The target is a SnoaL-like domain-containing protein from an unclassified Microbispora.

Target sequence: MPATPRDLLDRFQQAMLDFSPDSLADLFADEAIYEFVFWTPHRGPSQRYDGREEIRAGFRAAWGSVSKSPLTGFREVCVHETADAEVIISEGEMNAVNHATGRPFTSRFVLVLRARDGRIVHLRDYSDVLRTAAGLGRLTQLFDQVHAESAL

Starting nanobody binder, numbered sequentially along the chain: EVQLQASGGGFVQPGGSLRLSCAASGATFSGYSAGWFRQAPGKEREFVSAIVSGSGDTHYYADSVKGRFTISRDNSKNTVYLQMNSLRAEDTATYYCAWTAIGGFGFFSTYWGQGTQVTVSS

Backbone model:
Amino acid sequence: MPATPRDLLDRFQQAMLDFSPDSLADLFADEAIYEFVFWTPHRGPSQRYDGREEIRAGFRAAWGSVSKSPLTGFREVCVHETADAEVIISEGEMNAVNHATGRPFTSRFVLVLRARDGRIVHLRDYSDVLRTAAGLGRLTQLFDQVHAESAL
Amino acid sequence: EVQLQASGGGFVQPGGSLRLSCAASGATFSGYSAGWFRQAPGKEREFVSAIVSGSGDTHYYADSVKGRFTISRDNSKNTVYLQMNSLRAEDTATYYCAWTAIGGFGFFSTYWGQGTQVTVSS
Repeated sequence: MPATPRDLLDRFQQAMLDFSPDSLADLFADEAIYEFVFWTPHRGPSQRYDGREEIRAGFRAAWGSVSKSPLTGFREVCVHETADAEVIISEGEMNAVNHATGRPFTSRFVLVLRARDGRIVHLRDYSDVLRTAAGLGRLTQLFDQVHAESAL
Repeated sequence: EVQLQASGGGFVQPGGSLRLSCAASGATFSGYSAGWFRQAPGKEREFVSAIVSGSGDTHYYADSVKGRFTISRDNSKNTVYLQMNSLRAEDTATYYCAWTAIGGFGFFSTYWGQGTQVTVSS
């Protein structure tokens, strides 16, 4: 039996907790898209990784600057089965810790996940980028990125 | 370990040109935001230019360099370039390349290259 969208959602969240780019990427189809919906410059399209190997490399780089995962858990708020059997929508809460300060924080998100043939083919990640950056002590880095792309 | 190596700086007369390069090792530059920042002595670091992946690459420029500088990318060489034309004295600064890798749920890492000095003087 192929993995369902719900199975893949659970495995995706576990791969995040395991802090494993390989486990994460292996859930995606070869040509799958991971879309960072709220990571958008003011004049450009949303950021994304196109394909499993770009997902693997991108997460490896994003996580490579820390020795220990900030993620400590996920809390399910609501999971919506949709009229399209391929598509599930998850509203959730990420639990994390800033290891430099020891301070825990939370951040909310929505994931829109499309599955086909037991693999994720498209994931839209609607994460609260501002709150996560604040929790990790990275607001300055975030503002530099956003300010540069919004230049007035 | 991700490392960025910026190069191509030097001394040039006003009106001259230079081409900066930023080569990455330990990661692939595919995906998204890479760019150039500069800092002159006694001033804050300021944005110069960025290239963002999407439906074709999107290019951003600070107003002070628009029309004179061109950012480009060669994925086969894992390198981002900044072609600087019609250089002015106020372009004198240390130039830094940067790359932001995004890892879901709002997590990201920014990698910085070592600076390369650009000096424009008559």

Every structure and binding outcome here comes from computation, with no experimental measurement behind it.

## Round 1: Y32D, F107D

The binder's Tyr32 has no steady partner, while its Phe107, in CDR3, lies against target Ala62, Trp63, Val66, Pro70, Leu136 and Arg138. With both changed to aspartate, the design ranks far lower, and no reliable pose emerges. Placing a charge in that largely nonpolar patch is a likely cost. The starting design remains the template, the best so far.

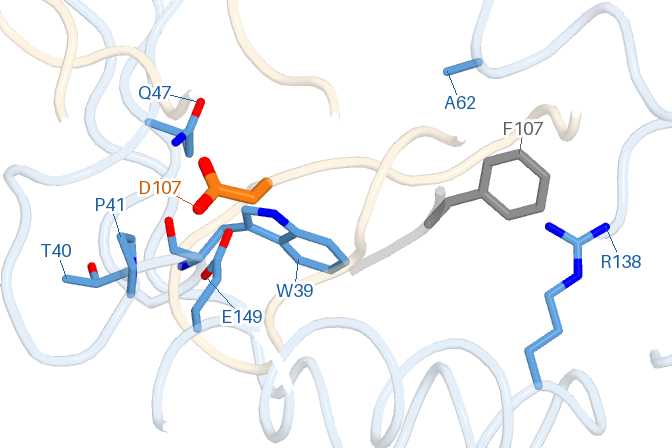
F107D overlaid on the earlier pose near target Trp39, Ala62 and Arg138, with the old side chain gray, the new one orange and target residues blue. Dashes in these pictures mark polar contacts in a single prediction; a bond that most other predictions lack is treated as absent in the text.

## Round 2: I102Y, G104I, G106D

Binder Ile102 touches target Phe36, Trp39 and Gln47, and its backbone bonds to Tyr49. Gly104 grazes target Met16 and Phe59, and Gly106 grazes Val129. The calculation strongly disfavors the variant and cannot place it confidently. Three enlargements together may overcrowd the loop.

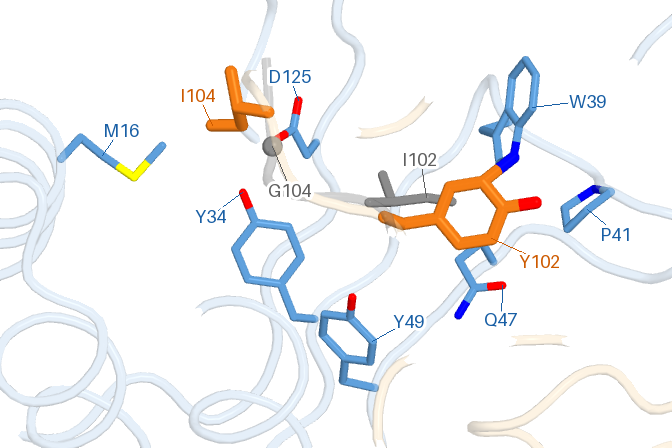
I102Y and G104I near target Met16, Trp39 and Tyr49.

## Round 3: Y32M, G54S

Neither Tyr32 in CDR1 nor Gly54 in CDR2 has a lasting target contact. The modelled interaction gets stronger, and this becomes the template. Met32 now meets target Ala61 and Ser54 meets target Pro45, so either may help by widening the interface.

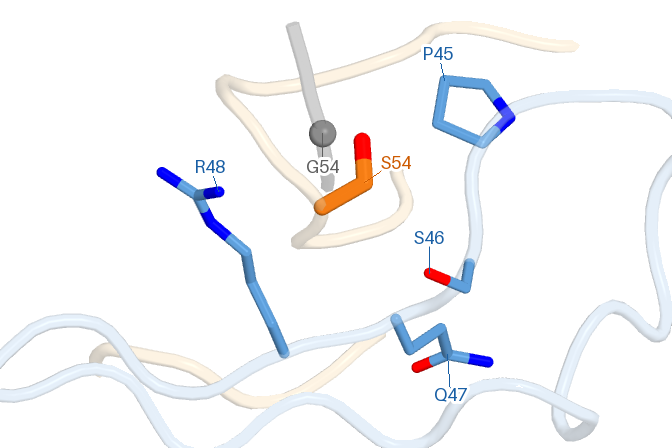
G54S beside target Pro45, Ser46, Gln47 and Arg48.

## Round 4: S55G, F105W

Binder Ser55 skims target Pro45 and Arg48. Phe105 occupies a target pocket lined by Phe12, Met16, Phe74, Met94, Phe109 and Leu111. The pair ranks higher and is carried forward. Trp105 contacts target Met16, Pro70, Leu71, Met94 and Thr132, keeping backbone hydrogen bonds to Asp125, Ser127 and Thr132. Its larger ring may fill the pocket better, though S55G could also contribute.

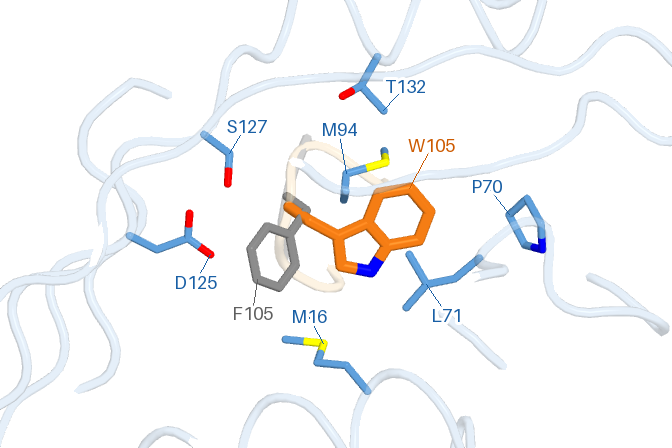
F105W among target Met16, Pro70, Leu71 and Met94.

## Round 5: G31S, S54R, G55Y

In the template, the Gly31 backbone bonds to target Gln47, Ser54 rests on Pro45, and Gly55 brushes Arg48 and Asp50. These substitutions weaken the modelled interaction. Arg54 forms a salt bridge with target Asp50 but sits near the like-charged Arg48. Binder Ser33 and Ser53 also lose hydrogen bonds, which may outweigh new packing by Ser31 and Tyr55.

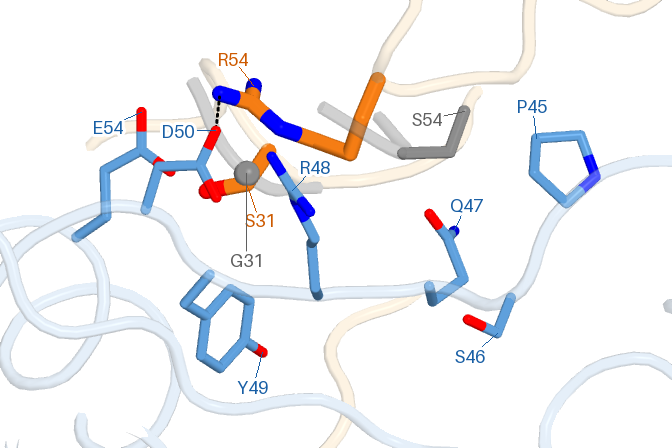
S54R and G31S near target Arg48, Asp50 and Glu54.

## Round 6: S33V, S109Y, T110Y

All three binder residues make hydrogen bonds: Ser33 to target Gln47, Ser109 to Ser65 and the Ala62 backbone, and Thr110 to Gln145. The variant ranks far lower. Val33 cannot supply a side-chain bond, and Tyr109 packs without bonding, although Tyr110 still bonds to target Gln145. Small hydroxyl side chains probably suit positions 33 and 109.

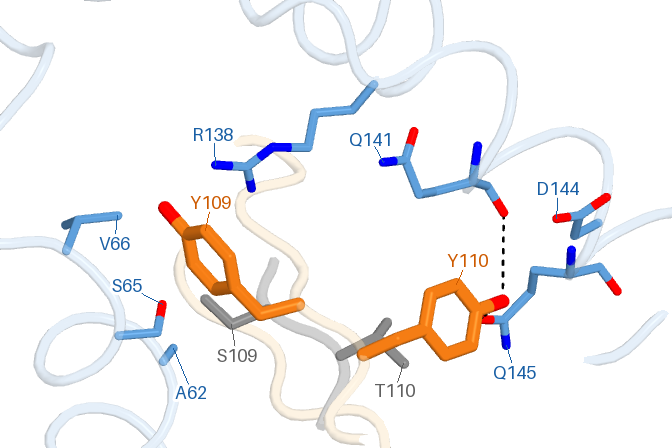
S109Y and T110Y near target Ala62, Ser65 and Gln145.

## Round 7: G31R, S53G, Y111L

Binder Gly31 bonds to target Gln47, Ser53 pairs backbone to backbone with Arg48, and Tyr111 bonds to Ala61 while covering Ser65. The modelled interaction gets much weaker. Arg31 gains salt bridges to target Asp50 and Glu54, but Gly53 and Leu111 hardly engage, and binder Met32 and Ser54 lose their packing. The new charge pairs apparently cannot repay these losses.

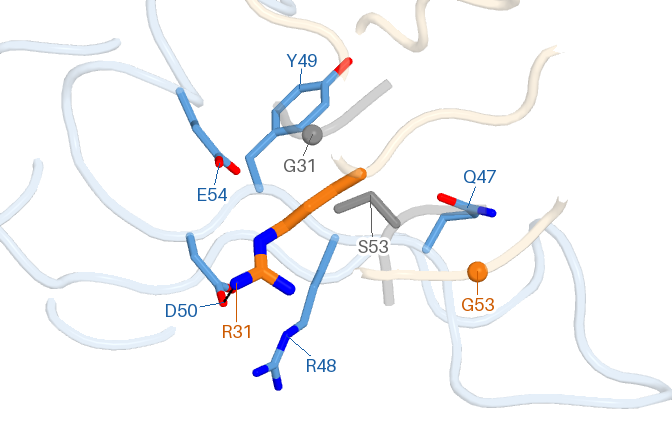
G31R and S53G near target Arg48, Asp50 and Glu54.

## Round 8: S53R, I102K

Ser53 holds its backbone bond to target Arg48, and Ile102 leans on target Phe36, Trp39 and Gln47. The ranking hardly moves, so the template stays. Arg53 trades the bond for salt bridges to target Asp50 and Glu54. Lys102 bonds to target Gln47 and still touches both rings, probably through its hydrocarbon stem.

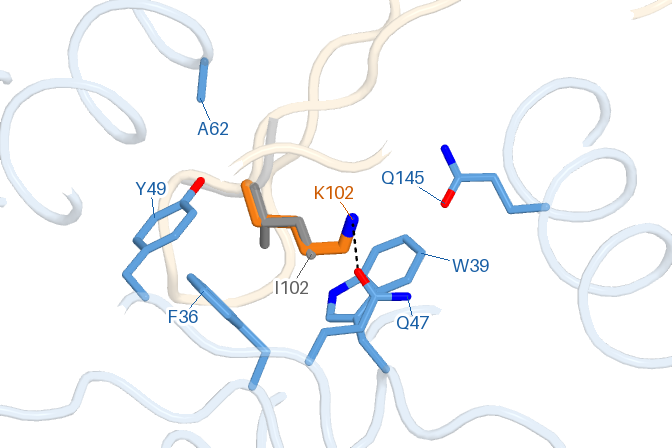
I102K beside target Phe36, Trp39 and Gln47.

## Round 9: S30R, I102P

Binder Ser30 only grazes target Glu54, while Ile102 sits against Phe36, Trp39 and Gln47. The calculation shows no clear preference, and neither substitution is kept. Arg30 forms a salt bridge with target Glu54, and Pro102 preserves the packing and the backbone bond to Tyr49. Position 102 seems tolerant of shape, and a salt bridge may barely repay the cost of shedding water.

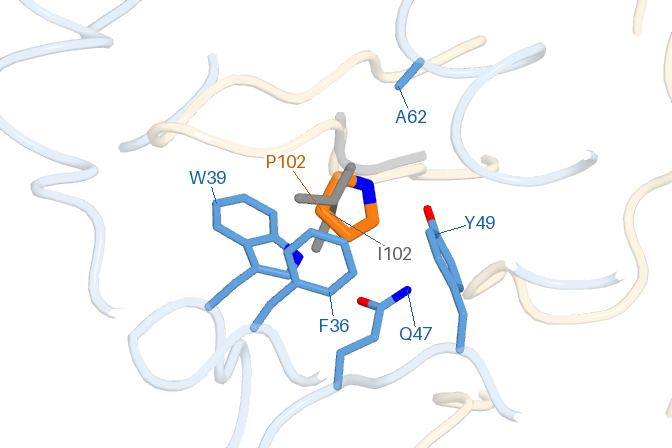
I102P beside target Phe36, Trp39 and Tyr49.

## Round 10: G31N, F107D

The template's Gly31 bonds to target Gln47, and Phe107 contacts Ala62, Trp63, Val66, Leu136 and Arg138. This pair is disfavored by the calculation. Asn31 bonds to target Glu54 instead, and Asp107 has only a salt bridge to Arg138, probably a poor exchange for broad nonpolar contact.

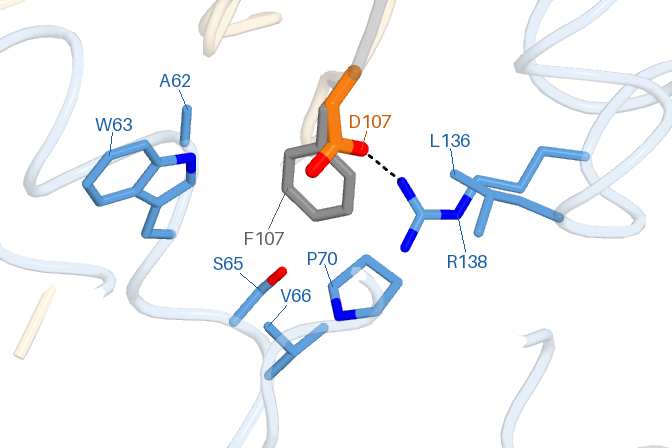
F107D among target Trp63, Val66, Leu136 and Arg138.

## Round 11: G31R, F107L

The same binder residues change: Gly31, bonded to target Gln47, and Phe107, spanning the patch around target Trp63 and Leu136. The design ranks far lower. Arg31 pairs with target Glu54, while Leu107 reaches only Trp63. Nonpolar character alone may not replace the ring, but G31R appears in round 7 too and could share the blame.

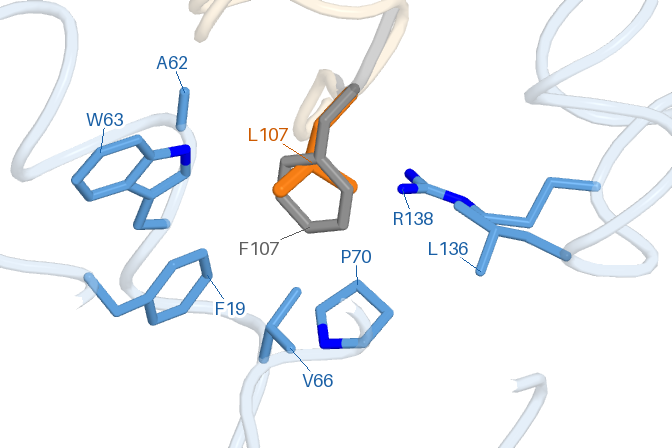
F107L near target Trp63, Val66 and Leu136.

## Round 12: A50R, I102L, F108W

Binder Ala50 has no steady partner, Ile102 touches target Phe36, Trp39 and Gln47, and Phe108 touches Trp39, Gln141 and Leu142. The calculation favors the combination, which becomes the template. Arg50 hydrogen-bonds to the backbone of target Asp144 and Gln145, Leu102 keeps the old contacts, and Trp108 adds packing against Ala133 and Arg138. Longer reach at 50 and 108 plausibly helps, though no substitution is tested alone.

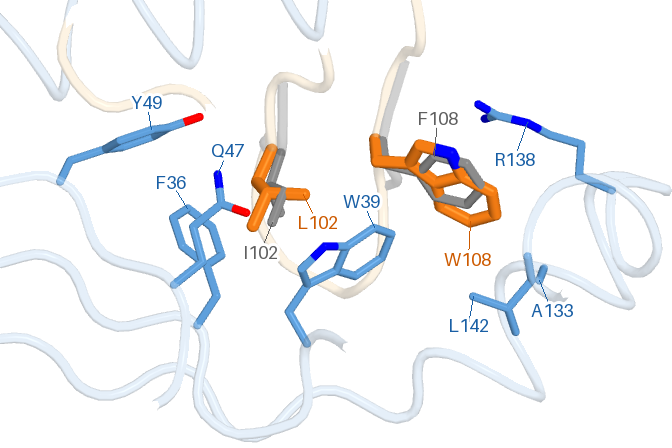
I102L and F108W among target Phe36, Trp39, Ala133 and Arg138.

## Round 13: S54Y, G106N

Ser54 rests on target Pro45, and Gly106 passes lightly over target Ser127, Val129 and Thr132. The modelled interaction gets weaker. Tyr54 spreads along target Pro45 to Arg48 and Asn106 bonds to Ser127, yet binder Ser53 and Gly103 lose their backbone bonds. The added bulk may shift both loops.

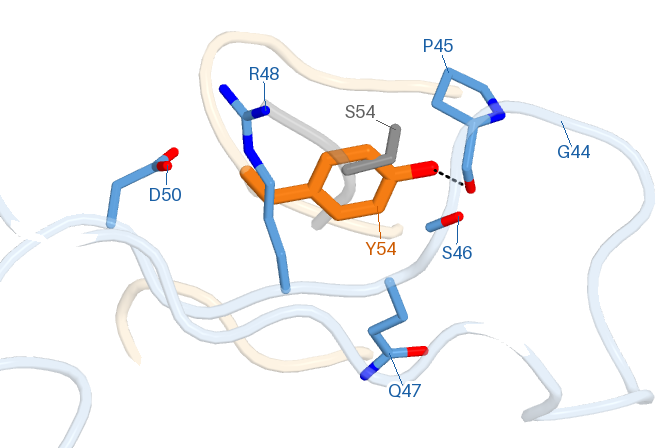
S54Y along target Pro45, Ser46, Gln47 and Arg48.

## Round 14: S53N, G103K, G104K

Backbone bonds join binder Ser53 to target Arg48 and binder Gly103 to target Trp63, while Gly104 skims a mostly nonpolar cavity. This variant ranks far below the template. With no dependable pose, the cause is uncertain, but burying two long, charged lysines is likely to be costly.

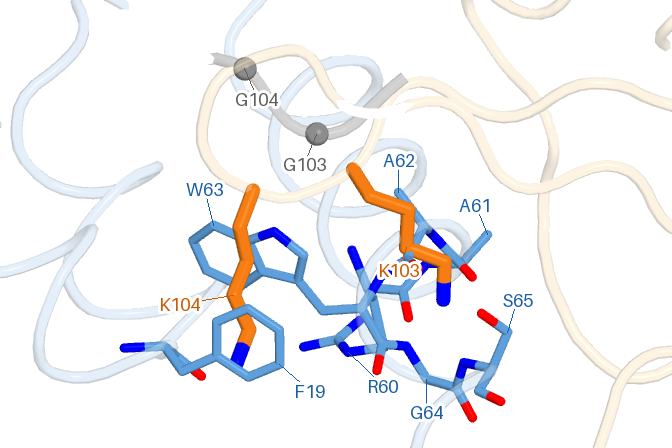
G103K and G104K overlaid on the earlier pose near target Phe19, Ala62 and Trp63.

## Round 15: G104I, S109T

Gly104 lightly touches target Met16, Tyr34, Phe36, Phe59 and Asp125, and Ser109 bonds to target Ala62 and Ser65. The modelled interaction is essentially unchanged, and the template stands. Thr109 keeps both bonds. Ile104 nestles against target Phe12, Met16, Phe59 and Trp63, but binder Gly103 and Trp105 each lose a backbone bond, perhaps cancelling the gain. G104I alone therefore seems unlikely to explain round 2.

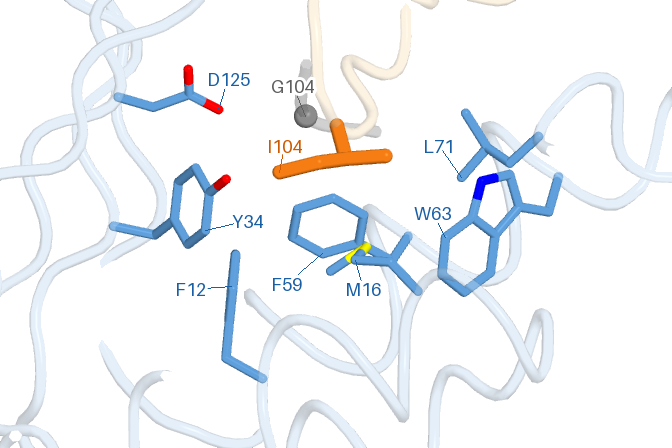
G104I among target Phe12, Met16, Phe59 and Trp63.

## Round 16: G31I, R50H, S54N

Binder Gly31 now only brushes the target around Gln47 and Glu54. Arg50 bonds to target Asp144 and Gln145, and Ser54 touches Pro45. The result ranks lower. Ile31 gains packing around target Tyr49 and Glu54, and Asn54 bonds to Ser46, but the shorter His50 loses both bonds. That loss, along with the backbone bond of binder Ser53, may explain the drop.

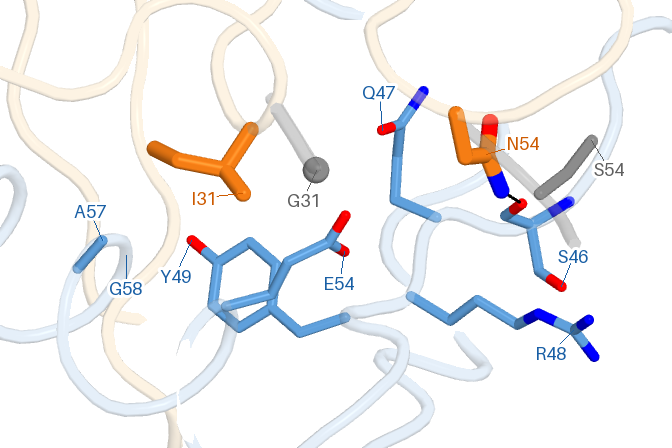
G31I and S54N near target Ser46, Tyr49 and Glu54.

## Round 17: A101G, G106F

Binder Ala101 lies against target Ala61 and Ala62, while Gly106 grazes Ser127, Val129 and Thr132. The pair is heavily disfavored by the calculation. Gly101 gives up its packing. Phe106 meets target Trp39, Val129 and Thr132, but binder Gly103 and Trp105 lose backbone bonds, suggesting a displaced loop.

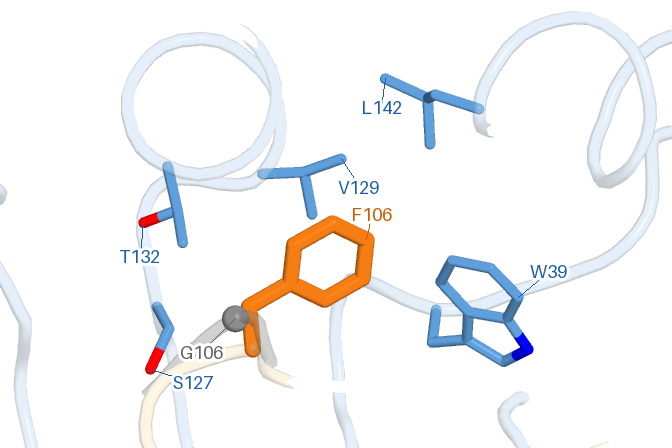
G106F near target Trp39, Val129 and Thr132.

## Round 18: G55T, T110R

Gly55 sits loosely by target Arg48 and Asp50, and Thr110 bonds to target Gln145. With these substitutions the modelled interaction weakens. Thr55 takes over target Pro45 from binder Ser54, Ser53 loses its backbone pairing, and Arg110 makes no bond. Either lost hydrogen bond could matter.

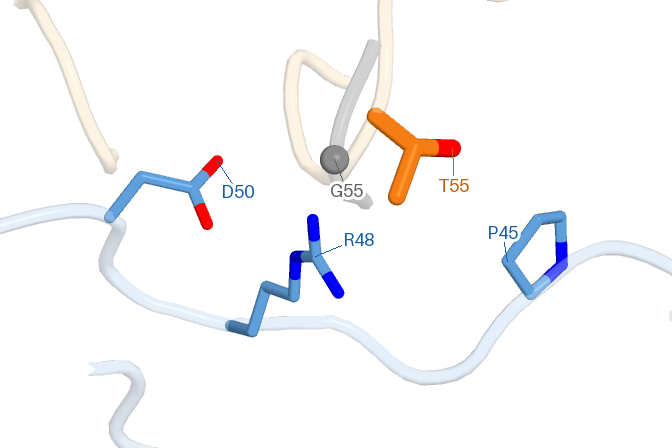
G55T near target Pro45, Arg48 and Asp50.

## What the predictions favor

The best design is the round 12 template, which carries Y32M, A50R, G54S, S55G, I102L, F105W and F108W. It ranks far higher than the start, and its interface is predicted with confidence.

Final sequence: EVQLQASGGGFVQPGGSLRLSCAASGATFSGMSAGWFRQAPGKEREFVSRIVSSGGDTHYYADSVKGRFTISRDNSKNTVYLQMNSLRAEDTATYYCAWTALGGWGFWSTYWGQGTQVTVSS

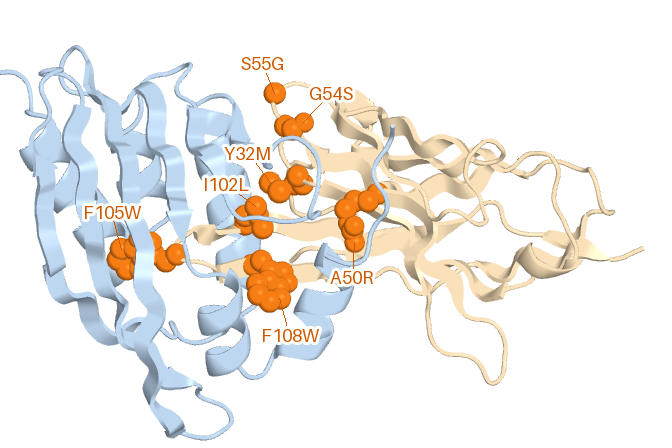
The final complex, with the target pale blue, the binder pale orange and side chains that differ from the start as orange spheres.

The predictions favor an interface carried by the binder's CDR3, with large aromatics at three sites: Trp105 in the pocket around target Met16 and Met94, Phe107 by target Pro70 and Leu136, and Trp108 against target Trp39 and Leu142. Position 102 accepts varied side chains that offer hydrocarbon surface to target Phe36 and Trp39. Glycines at 103 and 106 appear to preserve the loop's backbone bonds, while 104 can accommodate isoleucine.

Around this core, the calculation prefers small hydroxyl residues at binder positions 33, 54, 109 and 110, packing from Met32, Ala101 and Tyr111, and a long hydrogen-bond donor at 50. It disfavors the designs that replace Gly31 or Phe107, enlarge Gly106, or put lysines at 103 and 104, although each was tested alongside other changes. Extra salt bridges or bulk bring no predicted gain when they come at the expense of existing backbone hydrogen bonds.